# Mutating an antibody Fv against the PWI domain of C825.05c

The binder covered a mostly helical surface on the PWI domain of *Schizosaccharomyces pombe* protein C825.05c. Phenylalanines and other hydrophobic side chains shared this surface with asparagines, glutamates and a neighbouring arginine and lysine. All structures and outcomes described here were computed, and none came from an assay.

Target sequence: STKFPASYDTKVDMKKVNIEVLKPWIATRLNELIGFEDEVVINFVYGMLEEAVEASKTSDSQNESTLDPRKVQLNLTGFLESNATAFTEELWSLIISASQNQYGIPEKFILE

Starting Fv: VH: QITLKESGPTLVKPTQTLTLTCTVSGFSLSRYFMHWIRQPPGKALEWLGVIFRNGGTYYNAAFMSRLTITKDNSKNQVVLTMNNMDPVDTATYYCARGLGWLFSLDYWGQGTLVTVSS VL: DIQMTQSPSSLSASVGDRVTITCKASQDILDVVAWYQQKPGKAPKLLIYDANKLATGVPDRFSGSGYGTDFTFTISSLQPEDIATYFCQQYTIDGITFGQGTKLEIK

Computed backbone of the complex, before any changes:
């Protein structure tokens, strides 16, 4: 069975996350890990984020997460193999950080 | 009311190209993934492929060499094109929608039976 | 490709019986499983998604459970209108694969 990072237990209100600022990082990071630009994988990740944000806007429960990093990692394993964990953990860390400030931007991106 | 309807020829000769159109209403193709699935008589469902909200596609590897899915959001149409048809391709062909990856197929068309025979 | 192995292939039961159908995935897919009902000549109808969540308008005699590789679909009290073939489905990015189906008949 797959062991998941402890950070995956953190619940995130995806309405608080500005996913548009994540997209360039996602594309660059996936290209680095795969070795070329794979539009299918990139669109998959963008789509999951867009869907999670949209679902959080229609939910009466403001405290429930609409994105499950375990599912993200599982689905990326076929494309990234062992790199799926590193990518997903990095992405989730950025999402958590973004959700914790008024700008919806990961703190790392603000400092840069 | 959400509806999906497959249309196109019901009889195709071997080696010919199949073109099926899925016409939808009650939702926007710009907001959903659209899938094609087929079911040979008496057999399991086989997923053929998907077209994303943005027009990108992803196909089942077994069919990707002869399969094309396109769409026209303004006409509410999704089109399946499958080259070099063979009698083993005889099946009921369905279109279905999903919100995206990791989502089930919540609405299906009634399907159209395509027979491939001389 | 993720294989979904469904059992049994056919099943006969009486009205009121508890019916159980299982699917086994060839690899860990968490809860990314749906169950469909397909009556003769009709398109599949979604009953259960994410392994255990009931689709809108579906009677609560239908339920699902499981996580990882082993999944169960249950009809708690079989009704005459439940005559159908039932399919499991995984919907991960590796594509979509379906179980071969379980044909359910009333004795």
């Amino acid at each position: 069975s797959t062991k998941f990072p402890a950070s995956y237990d953190t619940k995130v209100d995806m309405k608080k996350v500005n996913i548009e600022v994540l997209k360039p990082w996602i594309a660059t990071r996936l290209n680095e890990l795969i070795g070329f630009e794979d539009e299918v994988v990139i669109n998959f990740v963008y789509g999951m984020l867009e869907e999670a944000v949209e679902a959080s806007k229609t939910s009466d429960s403001q405290n429930e997460s609409t994105l499950d990093p375990r599912k993200v990692q599982l689905n990326l394993t076929g494309f990234l193999e062992s790199n799926a964990t590193a990518f997903t953990e990095e992405l989730w860390s950025l999402i958590i950080s973004a959700s914790q400030n008024q700008y919806g931007i990961p703190e790392k991106f603000i400092l840069e | 009311q959400i509806t999906l309807k497959e249309s196109g020829p019901t009889l195709v000769k071997p080696t010919q190209t199949l073109t099926l159109t899925c016409t939808v209403s009650g939702f926007s193709l710009s907001r959903y993934f659209m899938h094609w699935i087929r079911q040979p008589p008496g057999k399991a469902l086989e997923w053929l492929g998907v077209i994303f909200r943005n027009g990108g596609t992803y196909y089942n590897a077994a069919f990707m060499s002869r399969l094309t899915i396109t769409k026209d959001n303004s006409k509410n149409q999704v089109v399946l094109t499958m080259n070099n048809m063979d009698p083993v391709d005889t099946a009921t062909y369905y279109c279905a929608r999903g919100l995206g990856w990791l989502f089930s197929l919540d609405y299906w068309g009634q399907g159209t039976l395509v027979t491939v025979s001389s | 490709d993720i294989q979904m192995t469904q059992s049994p292939s056919s099943l006969s039961a009486s009205v009121g019986d508890r019916v159980t159908i299982t699917c086994k995935a060839s690899q860990d897919i968490l809860d990314v499983v749906a169950w469909y009902q397909q009556k003769p000549g009709k398109a599949p109808k979604l009953l259960i998604y994410d392994a255990n969540k009931l689709a809108t308008g579906v009677p609560d005699r239908f339920s699902g459970s499981g996580y990882g590789t082993d999944f169960t679909f249950t009809i708690s009290s079989l009704q005459p209108e439940d005559i159908a073939t039932y399919f499991c489905q995984q919907y991960t990015i590796d594509g979509i694969t379906f179980g071969q189906g379980t044909k359910l008949e009333i004795k």

Binder residues are marked HC (heavy chain) or LC (light chain), and numbering is sequential along each chain rather than by an antibody scheme. Each step was built on the best design so far and compared with it.

## Step 1: HC W101I and LC D50Q/I93Y

HC W101I with LC D50Q/I93Y was predicted to weaken binding. The mutations removed a large ring from CDR-H3, neutralized a charge in CDR-L2 and added a ring to CDR-L3. Neither this variant nor the starting design could be placed reliably on the target, so contacts offered no explanation.

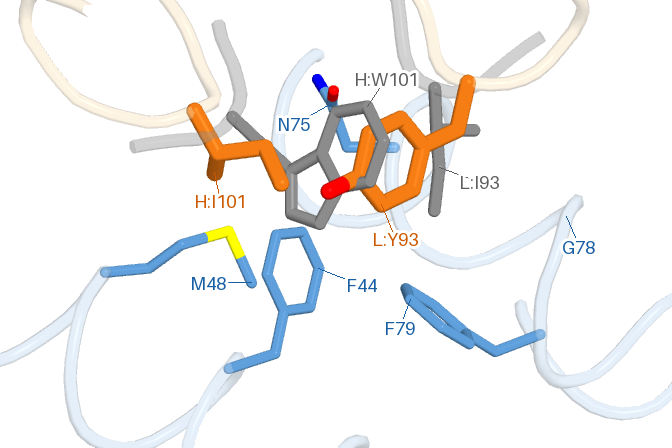
LC I93Y and HC W101I near target Phe44, Met48 and Phe79, with the earlier binder overlaid on the new pose, old side chains gray, new ones orange and target residues blue. The close-ups each come from a single predicted structure, whose polar contacts are dashed; some don't hold up in repeat predictions, and the text doesn't count them.

## Step 2: HC F33N/W101M and LC D31Q

HC F33N/W101M with LC D31Q left predicted binding about the same and was not kept. A defined pose did emerge: HC Met101 lay against target Phe44, Gly47, Met48 and Glu51, with its backbone hydrogen-bonded to that glutamate. LC Gln31 met target Lys71, while HC Asn33 found no consistent partner.

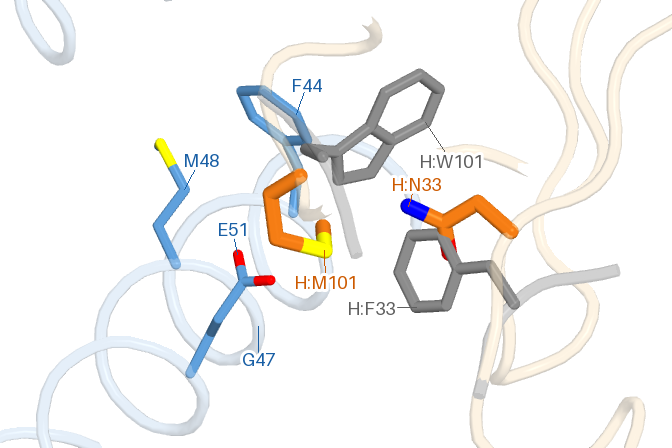
HC W101M and F33N with target Phe44, Gly47, Met48 and Glu51.

## Step 3: HC L99N/F103D and LC D50Y

The calculation disfavored HC L99N/F103D with LC D50Y. Hydrophobic side chains in CDR-H3 became polar or charged, and a CDR-L2 aspartate became aromatic. Losing nonpolar surface from CDR-H3 may have mattered, but there was no dependable pose to support that idea.

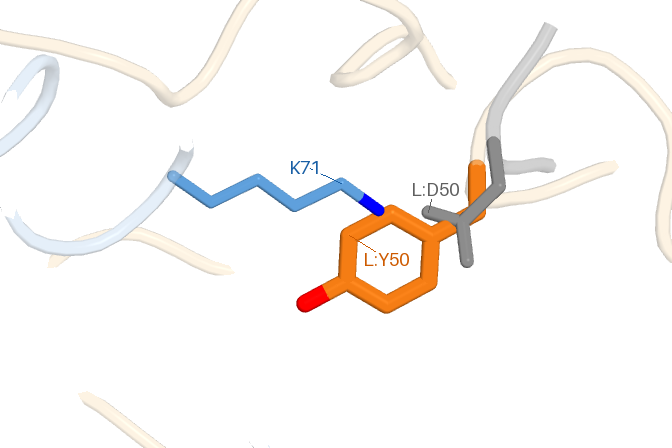
LC D50Y with target Lys71.

## Step 4: HC W101N/L102S and LC V32E

HC W101N/L102S with LC V32E was predicted to impair binding. Each mutation exchanged a hydrophobic side chain for one that is more costly to remove from water. The binder's placement remained uncertain, so the loss could not be traced to a contact.

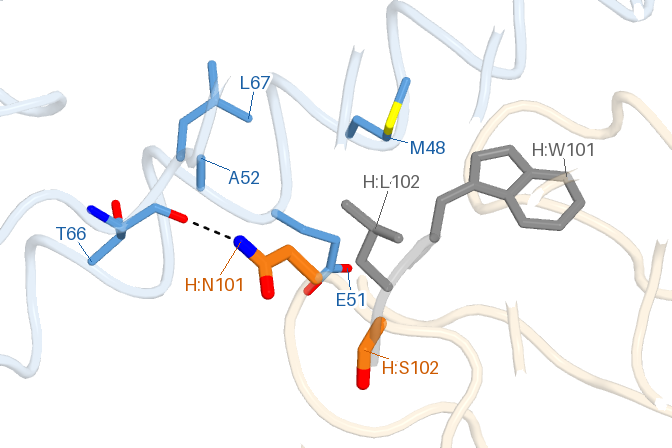
HC W101N/L102S near target Met48, Glu51 and Leu67, with the earlier binder overlaid on the new pose.

## Step 5: HC F103W

HC F103W was predicted to strengthen binding and gave the new best design so far. The Fv now adopted a defined pose, with HC Trp103 of CDR-H3 resting on target Phe44. Tryptophan keeps the aromatic character of phenylalanine but has a broader face, which may have helped it reach the target's ring.

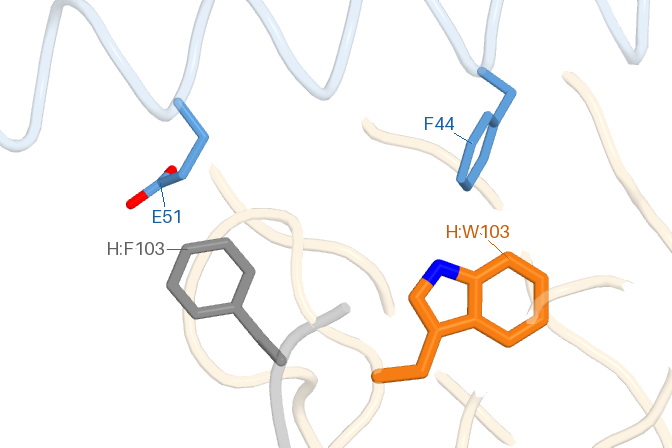
HC F103W with target Phe44 and Glu51.

## Step 6: HC R53K

HC R53K was predicted to be harmless but brought no gain, so arginine stayed. HC Arg53 in CDR-H2 had formed salt bridges with target Glu50 and Glu51, whereas lysine touched them without pairing. Next door, HC Asn54 switched its hydrogen bond to the backbone of target Asn43. The salt bridges seemed to contribute little here, as is common for charges exposed to water.

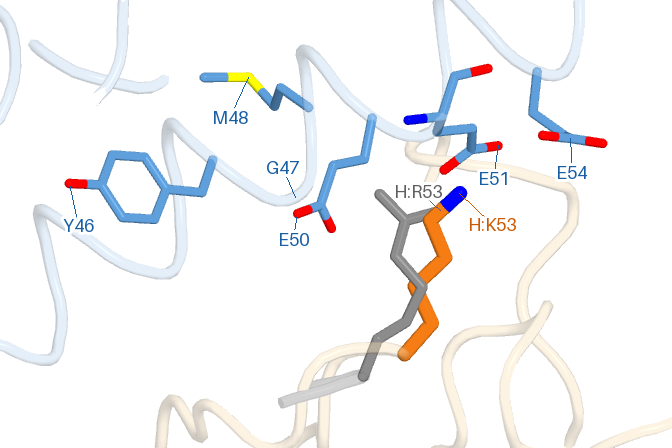
HC R53K with target Tyr46, Glu50, Glu51 and Glu54.

## Step 7: HC N54Y/Y58I/G100H

The HC N54Y/Y58I/G100H variant was predicted to bind far more weakly. Beforehand, HC Asn54 had hydrogen-bonded to target Asn43, HC Tyr58 had covered target Val40 and Phe79, and HC Gly100 had grazed target Glu51. Afterwards, no reliable pose remained. Added bulk, the lost hydrogen bond or the missing ring at HC 58 could each have been responsible.

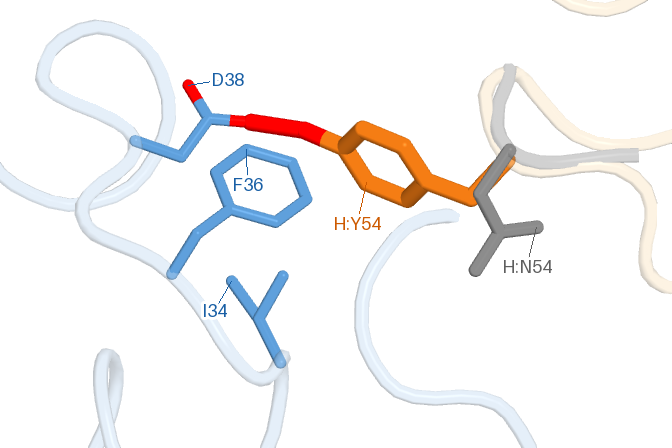
HC N54Y near target Ile34, Phe36 and Asp38, with the earlier binder overlaid on the new pose.

## Step 8: HC W101V

On its own, HC W101V was predicted to be harmful. HC Trp101 had stretched across target Met48, Glu51, Leu67 and Lys71, and with valine the pose became uncertain. A short, branched side chain probably could not span that surface.

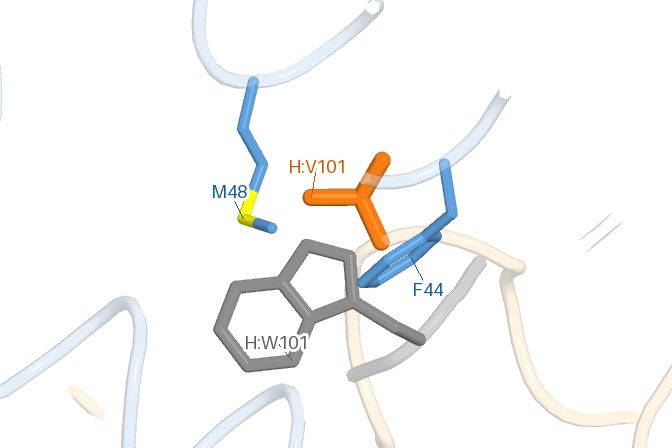
HC W101V near target Phe44 and Met48, with the earlier binder overlaid on the new pose.

## Step 9: HC F33Y/L102V and LC V32E

HC F33Y/L102V with LC V32E was neutral in the calculation and was set aside. LC Glu32 stayed against target Lys71 and added a hydrogen bond to target Asn75, while HC Tyr33 and Val102 made little or no contact. The pose shifted, giving HC Trp101 hydrogen bonds to target Gly47 and Glu51 but drawing HC Phe52 off target Asn43 and Phe44. Gains and losses may have cancelled.

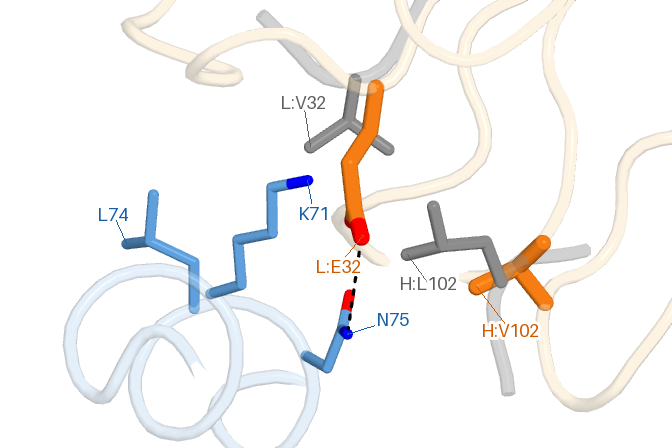
LC V32E and HC L102V with target Lys71, Leu74 and Asn75.

## Step 10: HC G56V/Y58H and LC D94S

HC G56V/Y58H with LC D94S was predicted to improve binding greatly, and all three mutations were carried forward. Where glycine had only brushed target Asn43, HC Val56 sat against target Glu39 and Val40. HC His58 kept the contact with target Val40, and LC Ser94 lightly touched target Gly78 and Phe79. HC Trp101 also gained a hydrogen bond to the backbone of target Gly47.

Valine may have filled an empty space, and serine may have removed a poorly placed charge beside a nonpolar patch. Because the mutations came together, none could be given the credit.

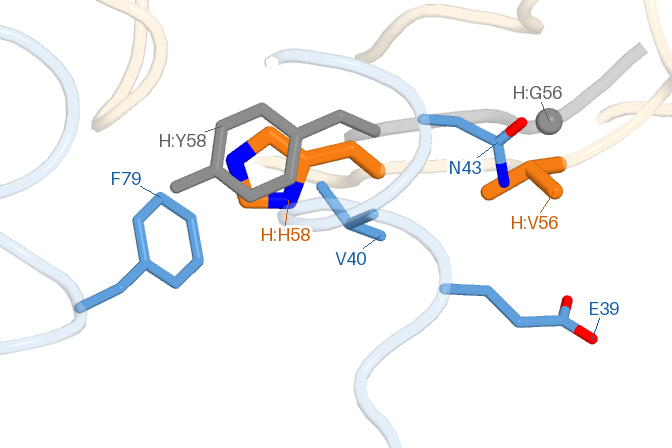
HC Y58H and G56V with target Glu39, Val40, Asn43 and Phe79.

## Step 11: HC H58Y/W101Y and LC V32I

HC H58Y/W101Y with LC V32I was predicted to weaken binding, though with some doubt, and was not adopted. HC Tyr58 still met target Val40. HC Tyr101 covered the same residues as tryptophan but hydrogen-bonded to the target backbone at Phe44 instead of Gly47. LC positions 32 and 92 lost touch with target Leu74, a possible source of the cost.

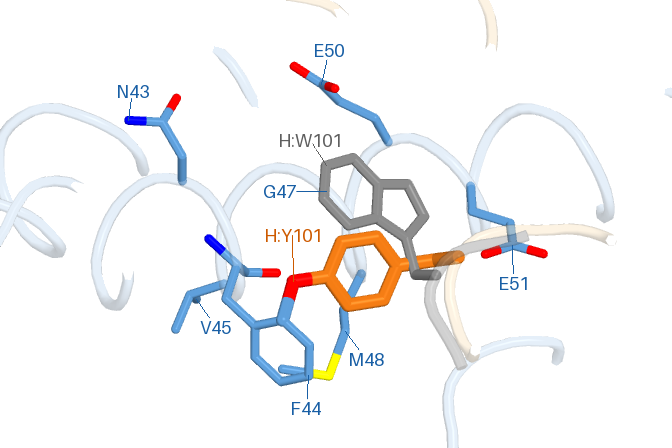
HC W101Y with target Phe44, Gly47, Met48 and Glu51.

## Step 12: HC H58V

The calculation strongly disfavored HC H58V. Valine scarcely reached target Val40, on which histidine had rested. HC Phe52 also came away from target Asn43, and HC Trp101 lost its hydrogen bond to target Gly47. The ring at HC 58 therefore appeared to help seat both CDR-H2 and CDR-H3.

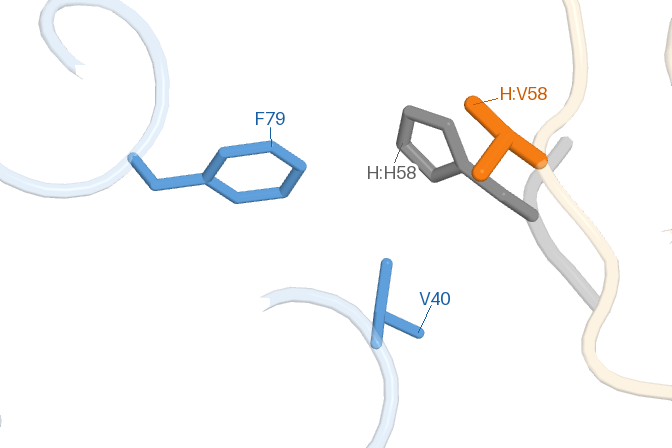
HC H58V with target Val40 and Phe79.

## Step 13: HC R53S/W101R and LC T92V

Predicted binding hardly changed with HC R53S/W101R and LC T92V, so the best design so far stood. HC Arg101 gave up target Phe44 and Met48, but kept the backbone hydrogen bond to target Glu51 and formed a salt bridge with target Glu50, perhaps in compensation. HC Ser53 lost only marginal contacts, and LC Val92 met target Leu74 as the similarly shaped threonine had.

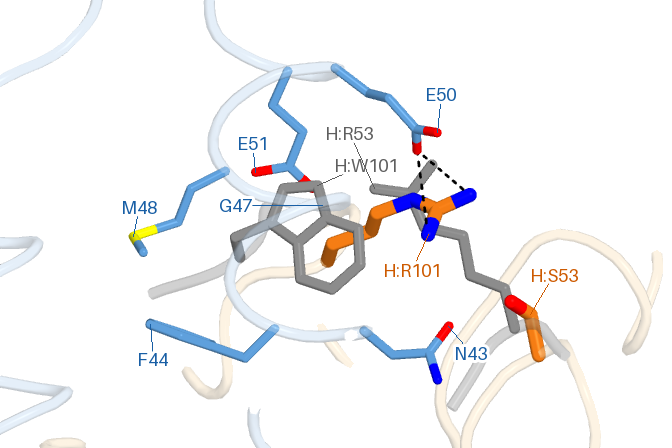
HC W101R and R53S with target Phe44, Gly47, Glu50 and Glu51.

## Step 14: HC N54E and LC L30Y/T92L

HC N54E with LC L30Y/T92L was predicted to impair binding severely. LC Leu30 had nestled among target Phe4, Arg70, Lys71 and Leu74, of which tyrosine retained only the last. LC Leu92 made just glancing contact, and the backbone of LC Ile93 lost its hydrogen bond to target Asn75. HC Glu54 touched target Asn43 but no longer hydrogen-bonded to it. The larger LC side chains may have fitted poorly, and glutamate lacks the donor group of asparagine.

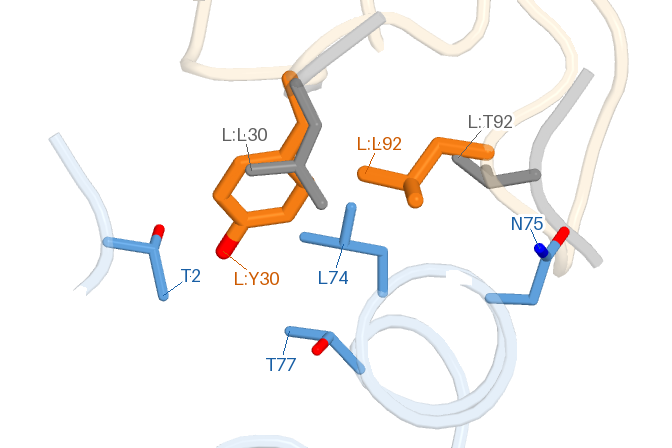
LC L30Y/T92L near target Thr2, Leu74 and Asn75, with the earlier binder overlaid on the new pose.

## Step 15: HC L102D and LC D28V

The variant with HC L102D and LC D28V was predicted to bind more tightly and became the best design so far. LC Val28 replaced a hydrogen bond to target Thr2 with packing. HC Leu102 had touched target Lys71, but aspartate made no lasting contact despite its complementary charge. Elsewhere, HC Arg53 paired with target Glu51, and HC Trp101 reached target Asn43 while losing its hydrogen bond to target Gly47. Some packing by HC Val56 and LC Val32 also disappeared, so the contacts did not clearly explain the gain.

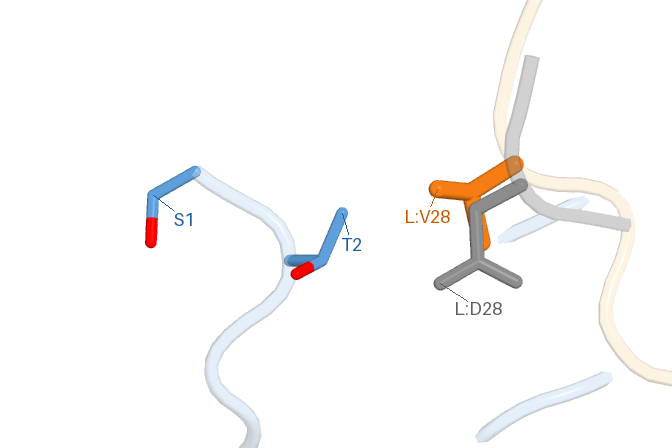
LC D28V with target Ser1 and Thr2.

## Step 16: HC R53H/W101L and LC D31Q

HC R53H/W101L with LC D31Q was predicted to be very harmful. The mutations removed the charges that paired HC Arg53 with target Glu51 and LC Asp31 with target Lys71, along with the broad ring of HC Trp101. The binder could no longer be placed with confidence. Each position had tolerated a change in earlier designs, so the cause may have been the combined loss or leucine itself.

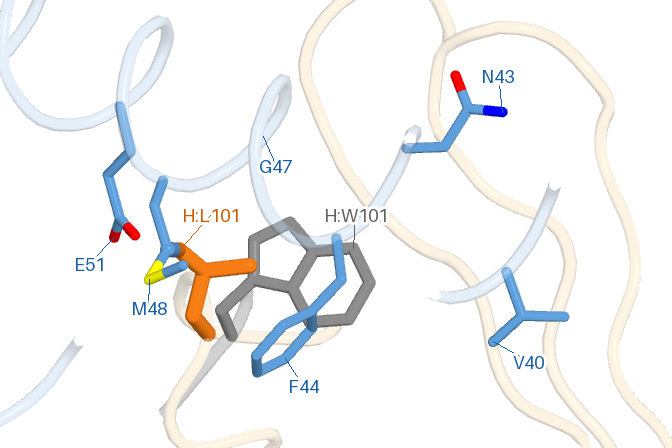
HC W101L with target Asn43, Phe44, Gly47 and Glu51.

## Step 17: HC V56K

HC V56K was predicted to weaken binding sharply. Lysine kept valine's contact with target Glu39 and even formed a salt bridge to it. However, HC Phe52 and Asn54 lost their hold on target Asn43, and HC Arg53 lost its salt bridge to target Glu51. The long side chain apparently unseated CDR-H2, at a cost that new CDR-L3 contacts did not offset.

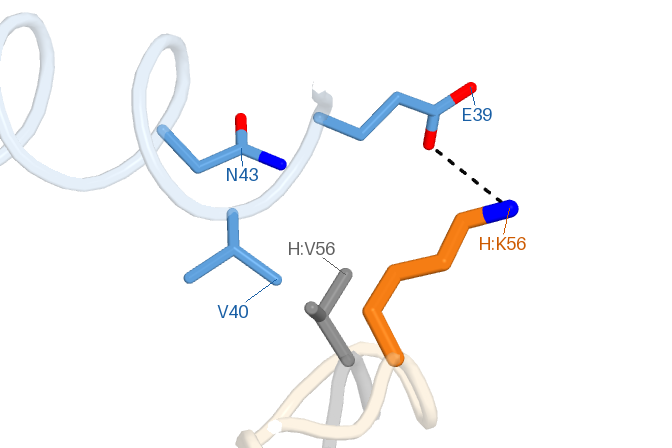
HC V56K with target Glu39, Val40 and Asn43.

## The resulting design

The best design overall came from step 15 and carried HC G56V/Y58H/L102D/F103W and LC D28V/D94S. It was predicted to bind far more tightly than the starting Fv, with moderate confidence in the modelled interface.

Final Fv: VH: QITLKESGPTLVKPTQTLTLTCTVSGFSLSRYFMHWIRQPPGKALEWLGVIFRNGVTHYNAAFMSRLTITKDNSKNQVVLTMNNMDPVDTATYYCARGLGWDWSLDYWGQGTLVTVSS VL: DIQMTQSPSSLSASVGDRVTITCKASQVILDVVAWYQQKPGKAPKLLIYDANKLATGVPDRFSGSGYGTDFTFTISSLQPEDIATYFCQQYTISGITFGQGTKLEIK

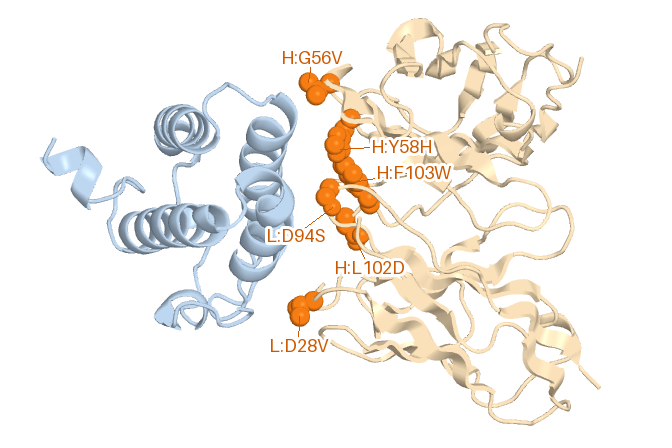
The final complex, with the target pale blue, the binder pale orange and side chains that differ from the start as orange spheres.

## What this target wants from a binder

Along the target helix from Glu39 to Glu51, the predictions favored a closely fitted CDR-H2. HC Phe52 and Asn54 met target Asn43, a compact valine at HC 56 lay against target Glu39, and a ring at HC 58 covered target Val40 and Phe79.

In CDR-H3, they favored tryptophan at HC 101 over target Phe44 and Gly47, with a backbone hydrogen bond to target Glu51. The long side chains of methionine and arginine were tolerated there alongside other mutations. Tryptophan was also preferred to phenylalanine at HC 103, although it was not among the final design's main contacts.

On the light chain, the favored design placed Leu30 and Thr92 against target Leu74, and LC Asp31 opposite target Lys71. LC Ile93 lay among target Phe44, Asn75 and Phe79, and LC Val28 touched target Thr2.

The clearest choices to avoid, each disfavored as a single mutation, were valine at HC 58 or HC 101 and lysine at HC 56. Combinations that replaced HC Asn54 or enlarged LC 30 and 92 were also disfavored. Overall, the predictions favored preserving the fit of the loops over adding a salt bridge that disturbed it.